The target is the chaperone modulator CbpM from Flavobacterium.

Target sequence: MENTELIIVEVFCAEYRVEPALIEELNEFGLIDFVQTNGQNYIHSDHLRQIEKIIQFHNELNINKEGIEVILDLLERINTANQHAKYLQDKLRLYE

Starting minibinder: MSKEETAEKIRKILKSPDFNIPEEFMEGVENLILFFVLSGGKVEDPKEYDEMMEEAGKELFPDNPELFFQ

All structures and changes in binding described here were predicted by computation, and none was checked by measurement.

Trial 1 changed M to F at position 52, in the binder's third helix, where the methionine lay against target V70. After this mutation, the predicted affinity was about the same. The ring kept V70 and reached target L74, while binder I13 lost target K53. The starting design remained the template, the running best on which each trial was built.

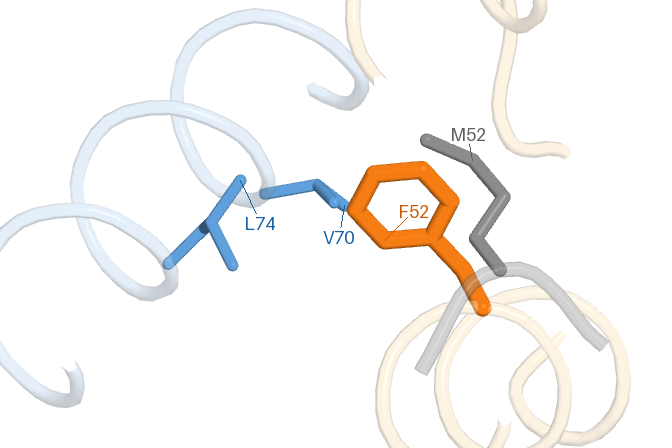
M to F at position 52 beside target V70 and L74, with the old side chain gray, the new one orange and target residues blue. Here and below, any dashes link polar atoms that lie close in one sampled model; the description keeps to bonds found in a majority of the models.

Trial 2 combined F to K at position 19 with F to N at position 68. Loop residue F19 touched target K53, F57 and L75 and made a backbone hydrogen bond to N79, while F68, in helix 4, covered target L74, R77 and I78. The variant was predicted to bind worse. K19 traded the old contacts for a salt bridge to target E76, and N68 found no stable partner. Lost hydrophobic burial probably mattered, though the cost cannot be divided between the mutations.

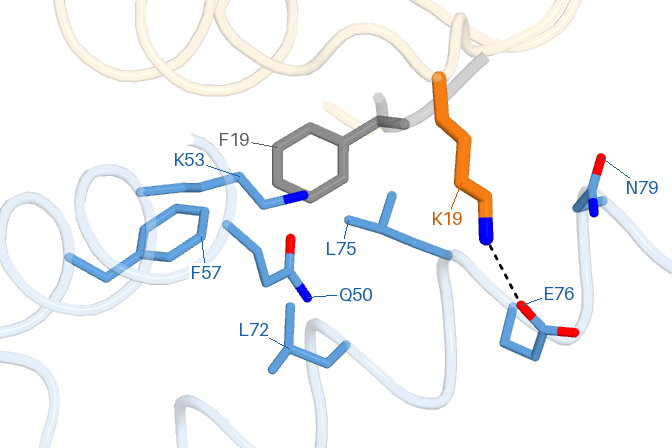
F to K at position 19, with target K53, F57, L75, E76 and N79.

Trial 3 altered both ends of the binder, with M to R at position 1 and Q to I at position 70. M1 had only grazed target E60 and L61, and Q70 target H84. Modelled binding held. I70 settled against H84 and R1 made no lasting contact, which suggests that the termini had little influence.

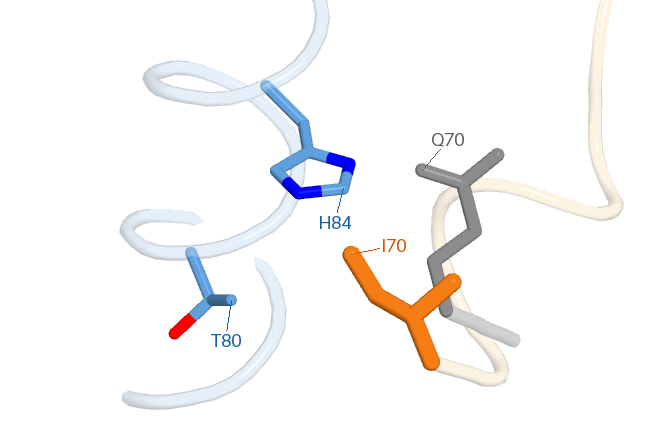
Q to I at position 70, near target T80 and H84.

Trial 4 paired I to M at position 13 with S to E at position 16. I13, in helix 1, sat among target K53, Q56, F57 and L61, and loop residue S16 leaned on K53. After these mutations, the computed affinity was lower. Neither new residue held K53, and binder G41 lost its backbone hydrogen bond to target N64. The longer side chains may have shifted the binder, but either could have been responsible.

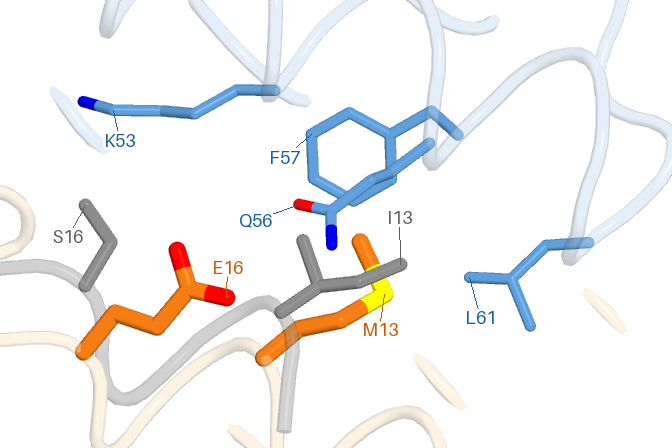
I to M at position 13 and S to E at position 16, with target K53, Q56, F57 and L61.

Trial 5 changed I to W at position 33, in helix 2, where the isoleucine rested on target I71. The variant was predicted to bind far worse. The complex could not be modelled reliably, so there were no new contacts to read. Most likely the indole was too bulky for the space between the helices.

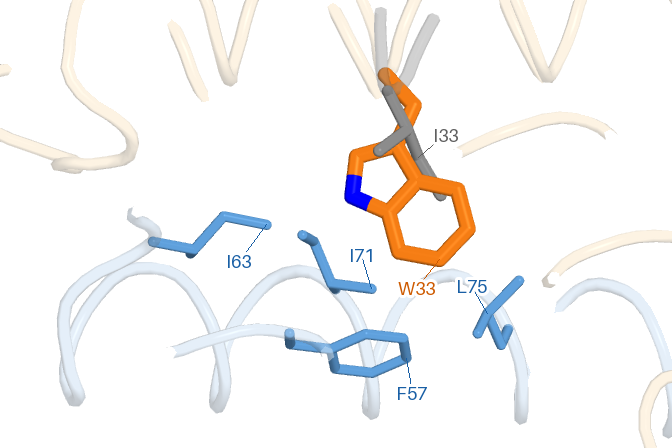
I to W at position 33, with target F57, I63, I71 and L75.

Trial 6 tested L to M at position 67, a helix 4 residue that just brushed target A81. Predicted binding stayed level. The methionine reached target A85, while binder M53 lost target R77, so a small gain at the edge may have been offset elsewhere.

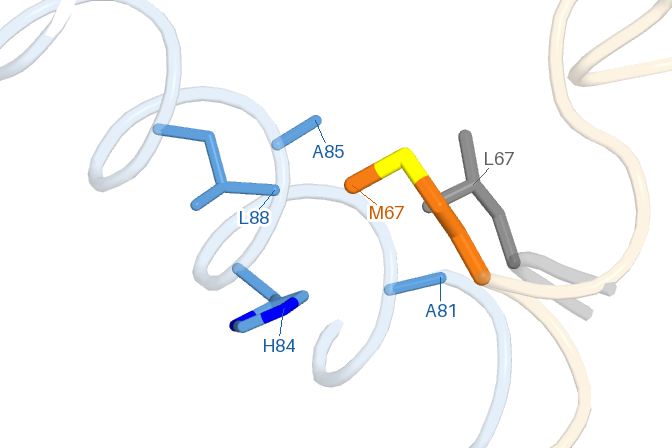
L to M at position 67, with target A81, H84, A85 and L88.

Trial 7 combined I to Y at position 13 with K to L at position 42. I13 was nestled against target K53, Q56, F57 and L61, and loop residue K42 lay along target N64. With both mutations, the expected affinity was far lower, and no trustworthy binding arrangement emerged. Crowding by the tyrosine is plausible, but the leucine may also have contributed.

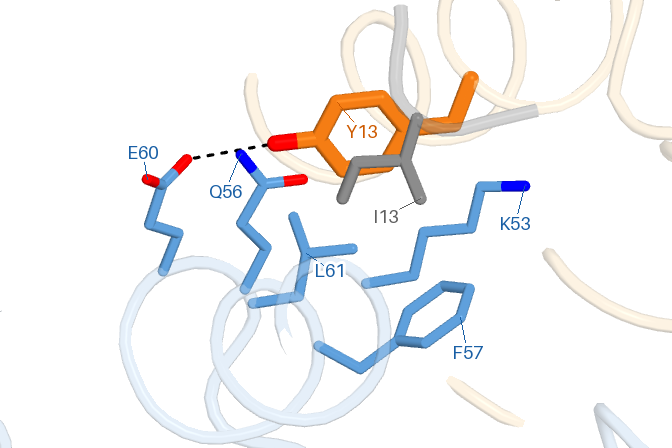
I to Y at position 13, with target K53, Q56, F57, E60 and L61.

Trial 8 changed Q to D at position 70, the terminal residue that skimmed target H84. The variant was predicted to bind about as well as the template. The aspartate had no persistent contact with the target, and there was probably little to lose here.

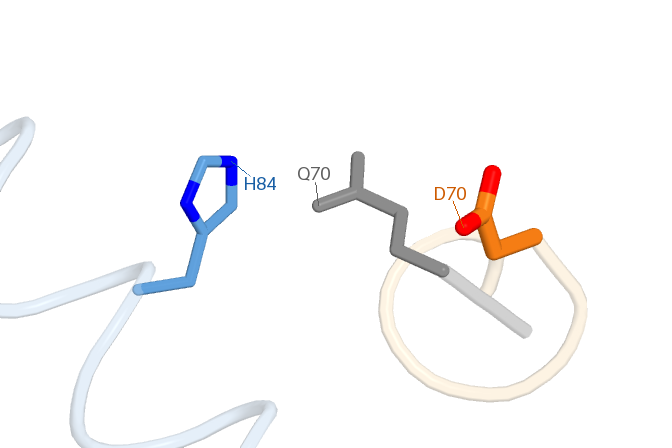
Q to D at position 70, beside target H84.

Trial 9 tested F to Y at position 36, in helix 2, where the ring lay across target I63, G67 and I71. Computed binding worsened. The tyrosine kept only G67, and binder Y49 and M53 both lost their contacts with target R77. A hydroxyl takes up room and is costly to bury without a partner, which may have pushed the ring off the isoleucines.

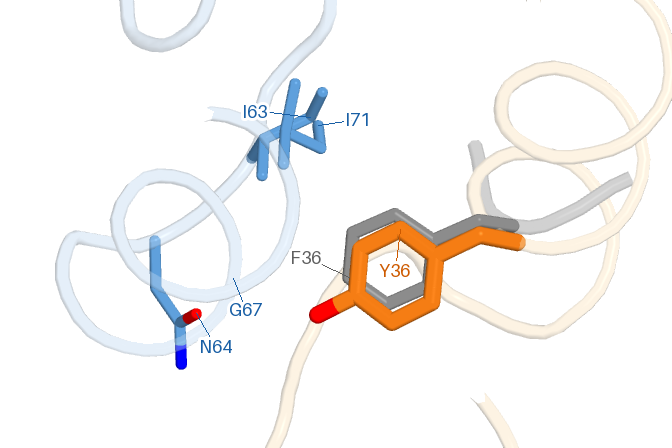
F to Y at position 36, with target I63, N64, G67 and I71.

Trial 10 changed Y to L at position 49, in helix 3. The tyrosine touched target V70 and hydrogen-bonded to D73 and R77. After the mutation, the predicted affinity was essentially unchanged. Leucine kept the V70 contact and gave up the hydrogen bonds. These apparently added little, as often happens when water can compete for the same groups.

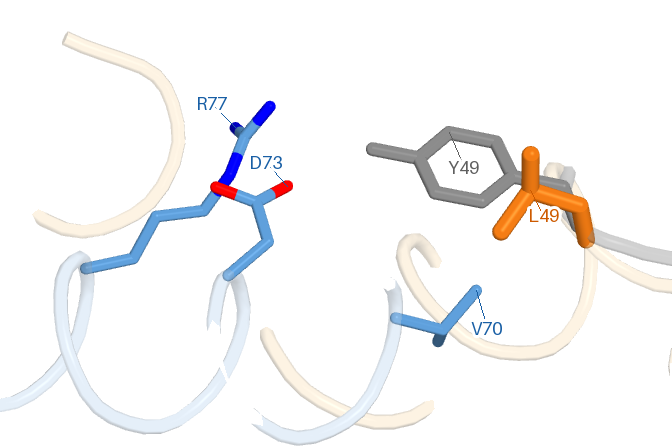
Y to L at position 49, with target V70, D73 and R77.

Trial 11 changed D to N at position 18, a loop residue that formed a salt bridge with target R49. The variant bound worse in the prediction. Asparagine still lay against R49, but the salt bridge was gone. Since the two side chains are nearly the same shape, the charge was probably what counted.

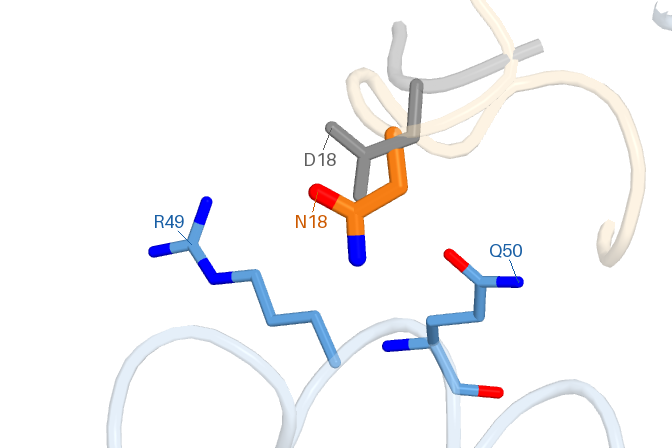
D to N at position 18, with target R49 and Q50.

Trial 12 tested V to T at position 43, in the loop before helix 3, where the valine contacted target E66 and V70. Modelled binding weakened. Threonine kept E66 but lost V70, likely because a hydroxyl suits that nonpolar neighbor less well than the methyl it replaced. Binder Y49 also lost its hydrogen bond to target R77, though trial 10 suggested that bond was dispensable.

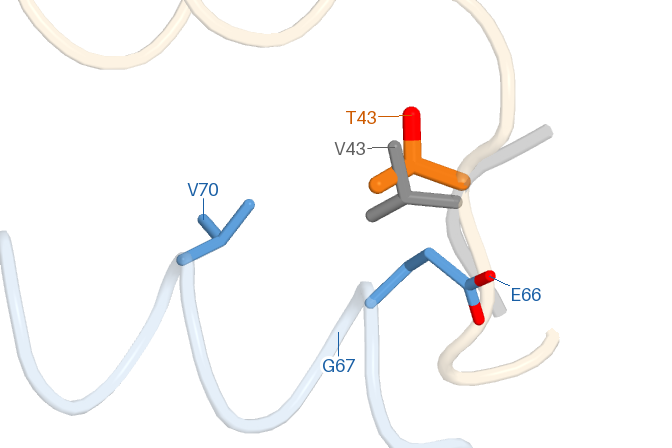
V to T at position 43, with target E66, G67 and V70.

Trial 13 changed K to N at position 42, where the lysine ran alongside target N64. After this mutation, the computed affinity was lower. The asparagine gained a hydrogen bond to N64, but the backbone bond from binder G41 to N64 disappeared, as did the bond from binder Y49 to target R77. The new interaction may have come at the expense of a more useful backbone pairing.

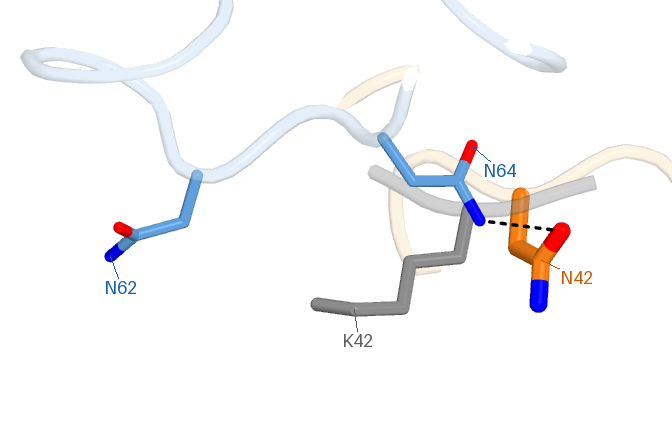
K to N at position 42, with target N62 and N64.

Trial 14, still on the starting design, changed F to L at position 68, where the ring met target L74, R77 and I78. The variant was predicted to bind better. Leucine kept the same partners, and binder A56 now reached L74. A smaller hydrophobic side chain may have let the helices sit closer together. This design became the template.

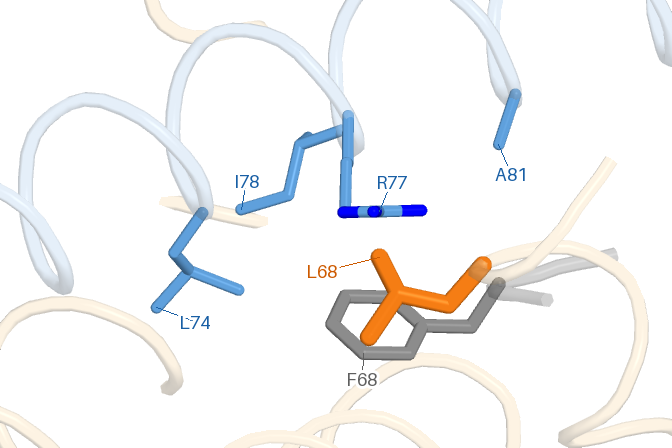
F to L at position 68, with target L74, R77, I78 and A81.

Trial 15 combined V to S at position 43 with M to I at position 53. In the new template, V43 touched target E66 and G67 and made a backbone hydrogen bond to N64, while M53, in helix 3, spanned target V70, D73 and L74. Predicted binding fell sharply. Both replacements made only glancing contact, and the distant binder residues I13 and S16 lost target K53. The shorter side chains probably left gaps, although neither mutation was tested alone.

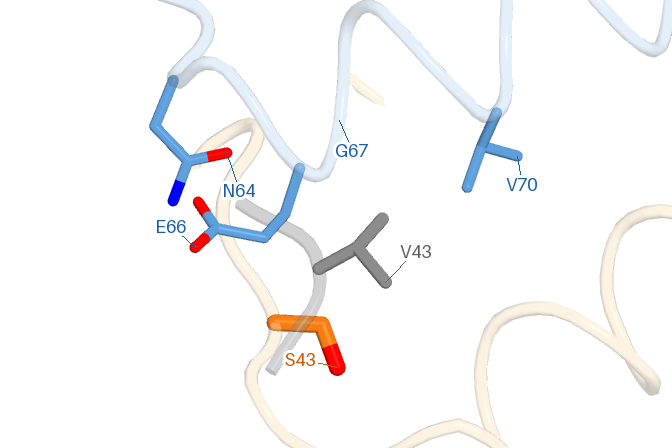
V to S at position 43, with target N64, E66, G67 and V70.

Trial 16 changed L to K at position 14, a helix 1 residue in only marginal contact with target F57. Afterward, the expected affinity was far lower, and the binder could not be placed with confidence. So faint a contact does not explain the loss. The leucine may have supported the binder's own core, where a charge would be disruptive.

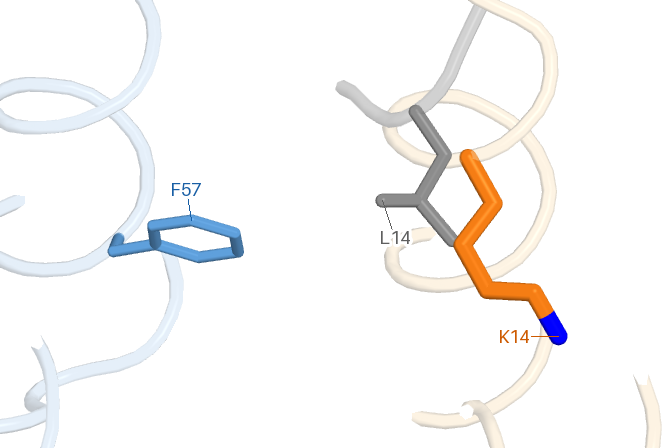
L to K at position 14, near target F57.

Trial 17 changed F to H at position 19. In this template the ring sat among target K53, F57, L72 and L75, with a backbone hydrogen bond to N79. The variant was predicted to bind far worse. Histidine merely grazed K53, and binder S16 and A56 also lost their target contacts. Together with trial 2, this suggests that the site needs a hydrophobic group and that a polar ring is a poor substitute.

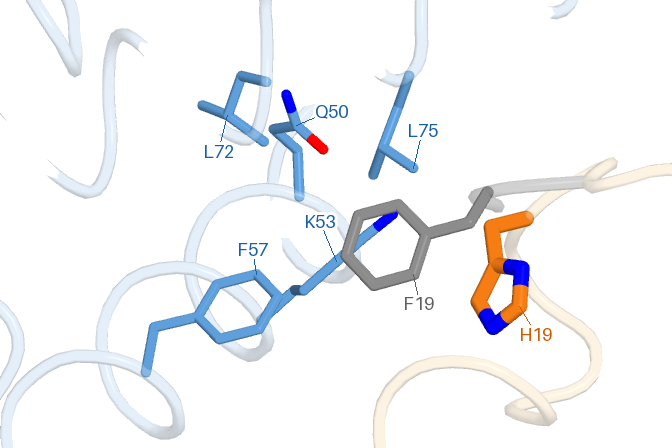
F to H at position 19, with target K53, F57, L72 and L75.

Trial 18 tested S to D at position 16, where the serine rested against target K53. Computed binding held steady. The aspartate formed salt bridges with target R49 and K53, and binder D18 also paired with K53. However, binder I13 lost K53 and F19 lost target L72. That looser packing, or the cost of stripping water from the charges, may have cancelled the gain, and the mutation was not kept.

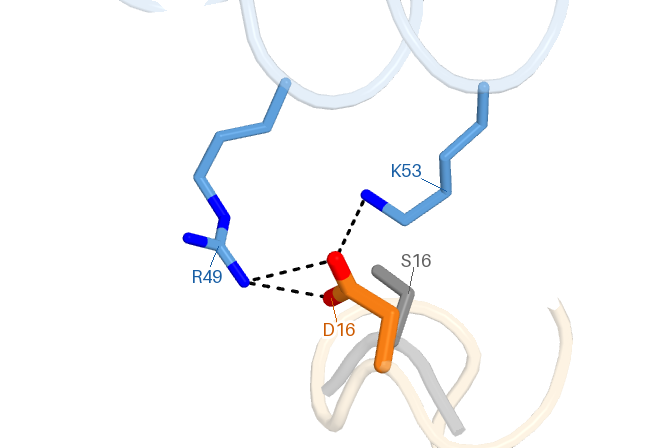
S to D at position 16, with target R49 and K53.

Trial 19 combined F to N at position 35 with M to F at position 52. F35, in helix 2, had no consistent contact with the target, and M52 touched target V70. After these mutations, the predicted affinity was higher, and both were kept. N35 stayed off the interface, while F52 contacted V70 and L74, and binder A56 lost L74. The same change at position 52 had been neutral in trial 1, so the gain could reflect N35, the presence of L68, or a combination. The contacts do not settle it.

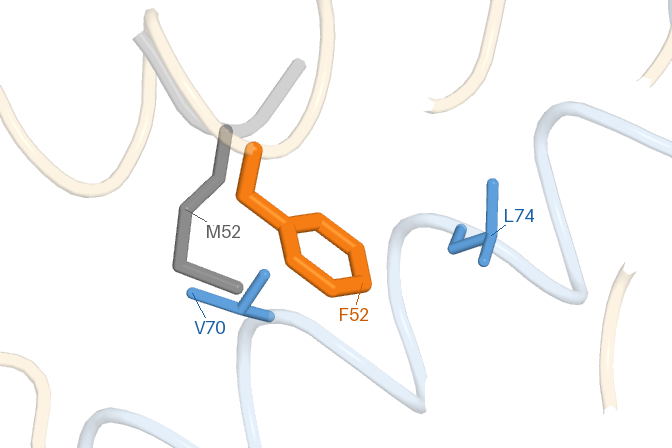
M to F at position 52, with target V70 and L74.

The best design overall came from trial 19 and carried F to N at position 35, M to F at position 52 and F to L at position 68. It was predicted to bind far better than the starting design, with a confidently modelled interface.

Final sequence: MSKEETAEKIRKILKSPDFNIPEEFMEGVENLILNFVLSGGKVEDPKEYDEFMEEAGKELFPDNPELLFQ

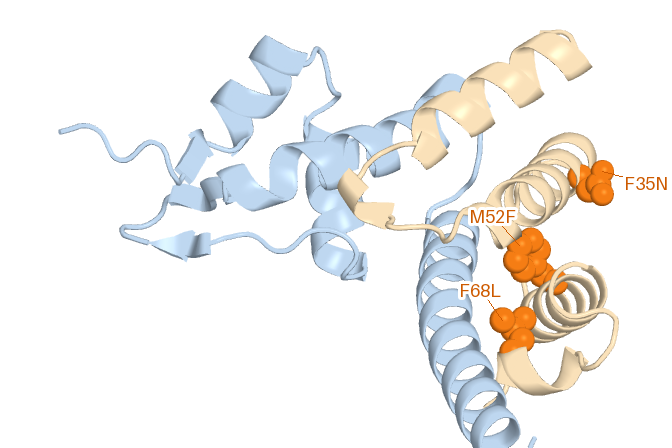
The final complex, with the target pale blue, the binder pale orange and the side chains that differ from the start shown as orange spheres.

For this target, the predictions favor a binder that covers the nonpolar surface formed by F57, L61, I63, V70, I71, L74, L75 and I78 with closely fitting hydrophobic side chains. On the binder, that means phenylalanine at 19 and 36, isoleucine at 33 and valine at 43. Isoleucine at 13 and methionine at 53 also look worth keeping, though they were changed only in paired mutations. Leucine is favored over phenylalanine at 68, and phenylalanine at 52 is favored in the company of N35 and L68.

Among polar interactions, the predictions favor a negative charge at binder position 18, facing target R49, and a loop that preserves the backbone pairing of binder G41 with target N64, with lysine preferred to asparagine at 42. The termini and positions 16, 49 and 67 tolerated some substitutions without predicted benefit. The changes to avoid are polar groups at binder positions 19, 36 and 43, large rings at 33 and probably 13, and a charge in place of L14, even though that residue hardly meets the target.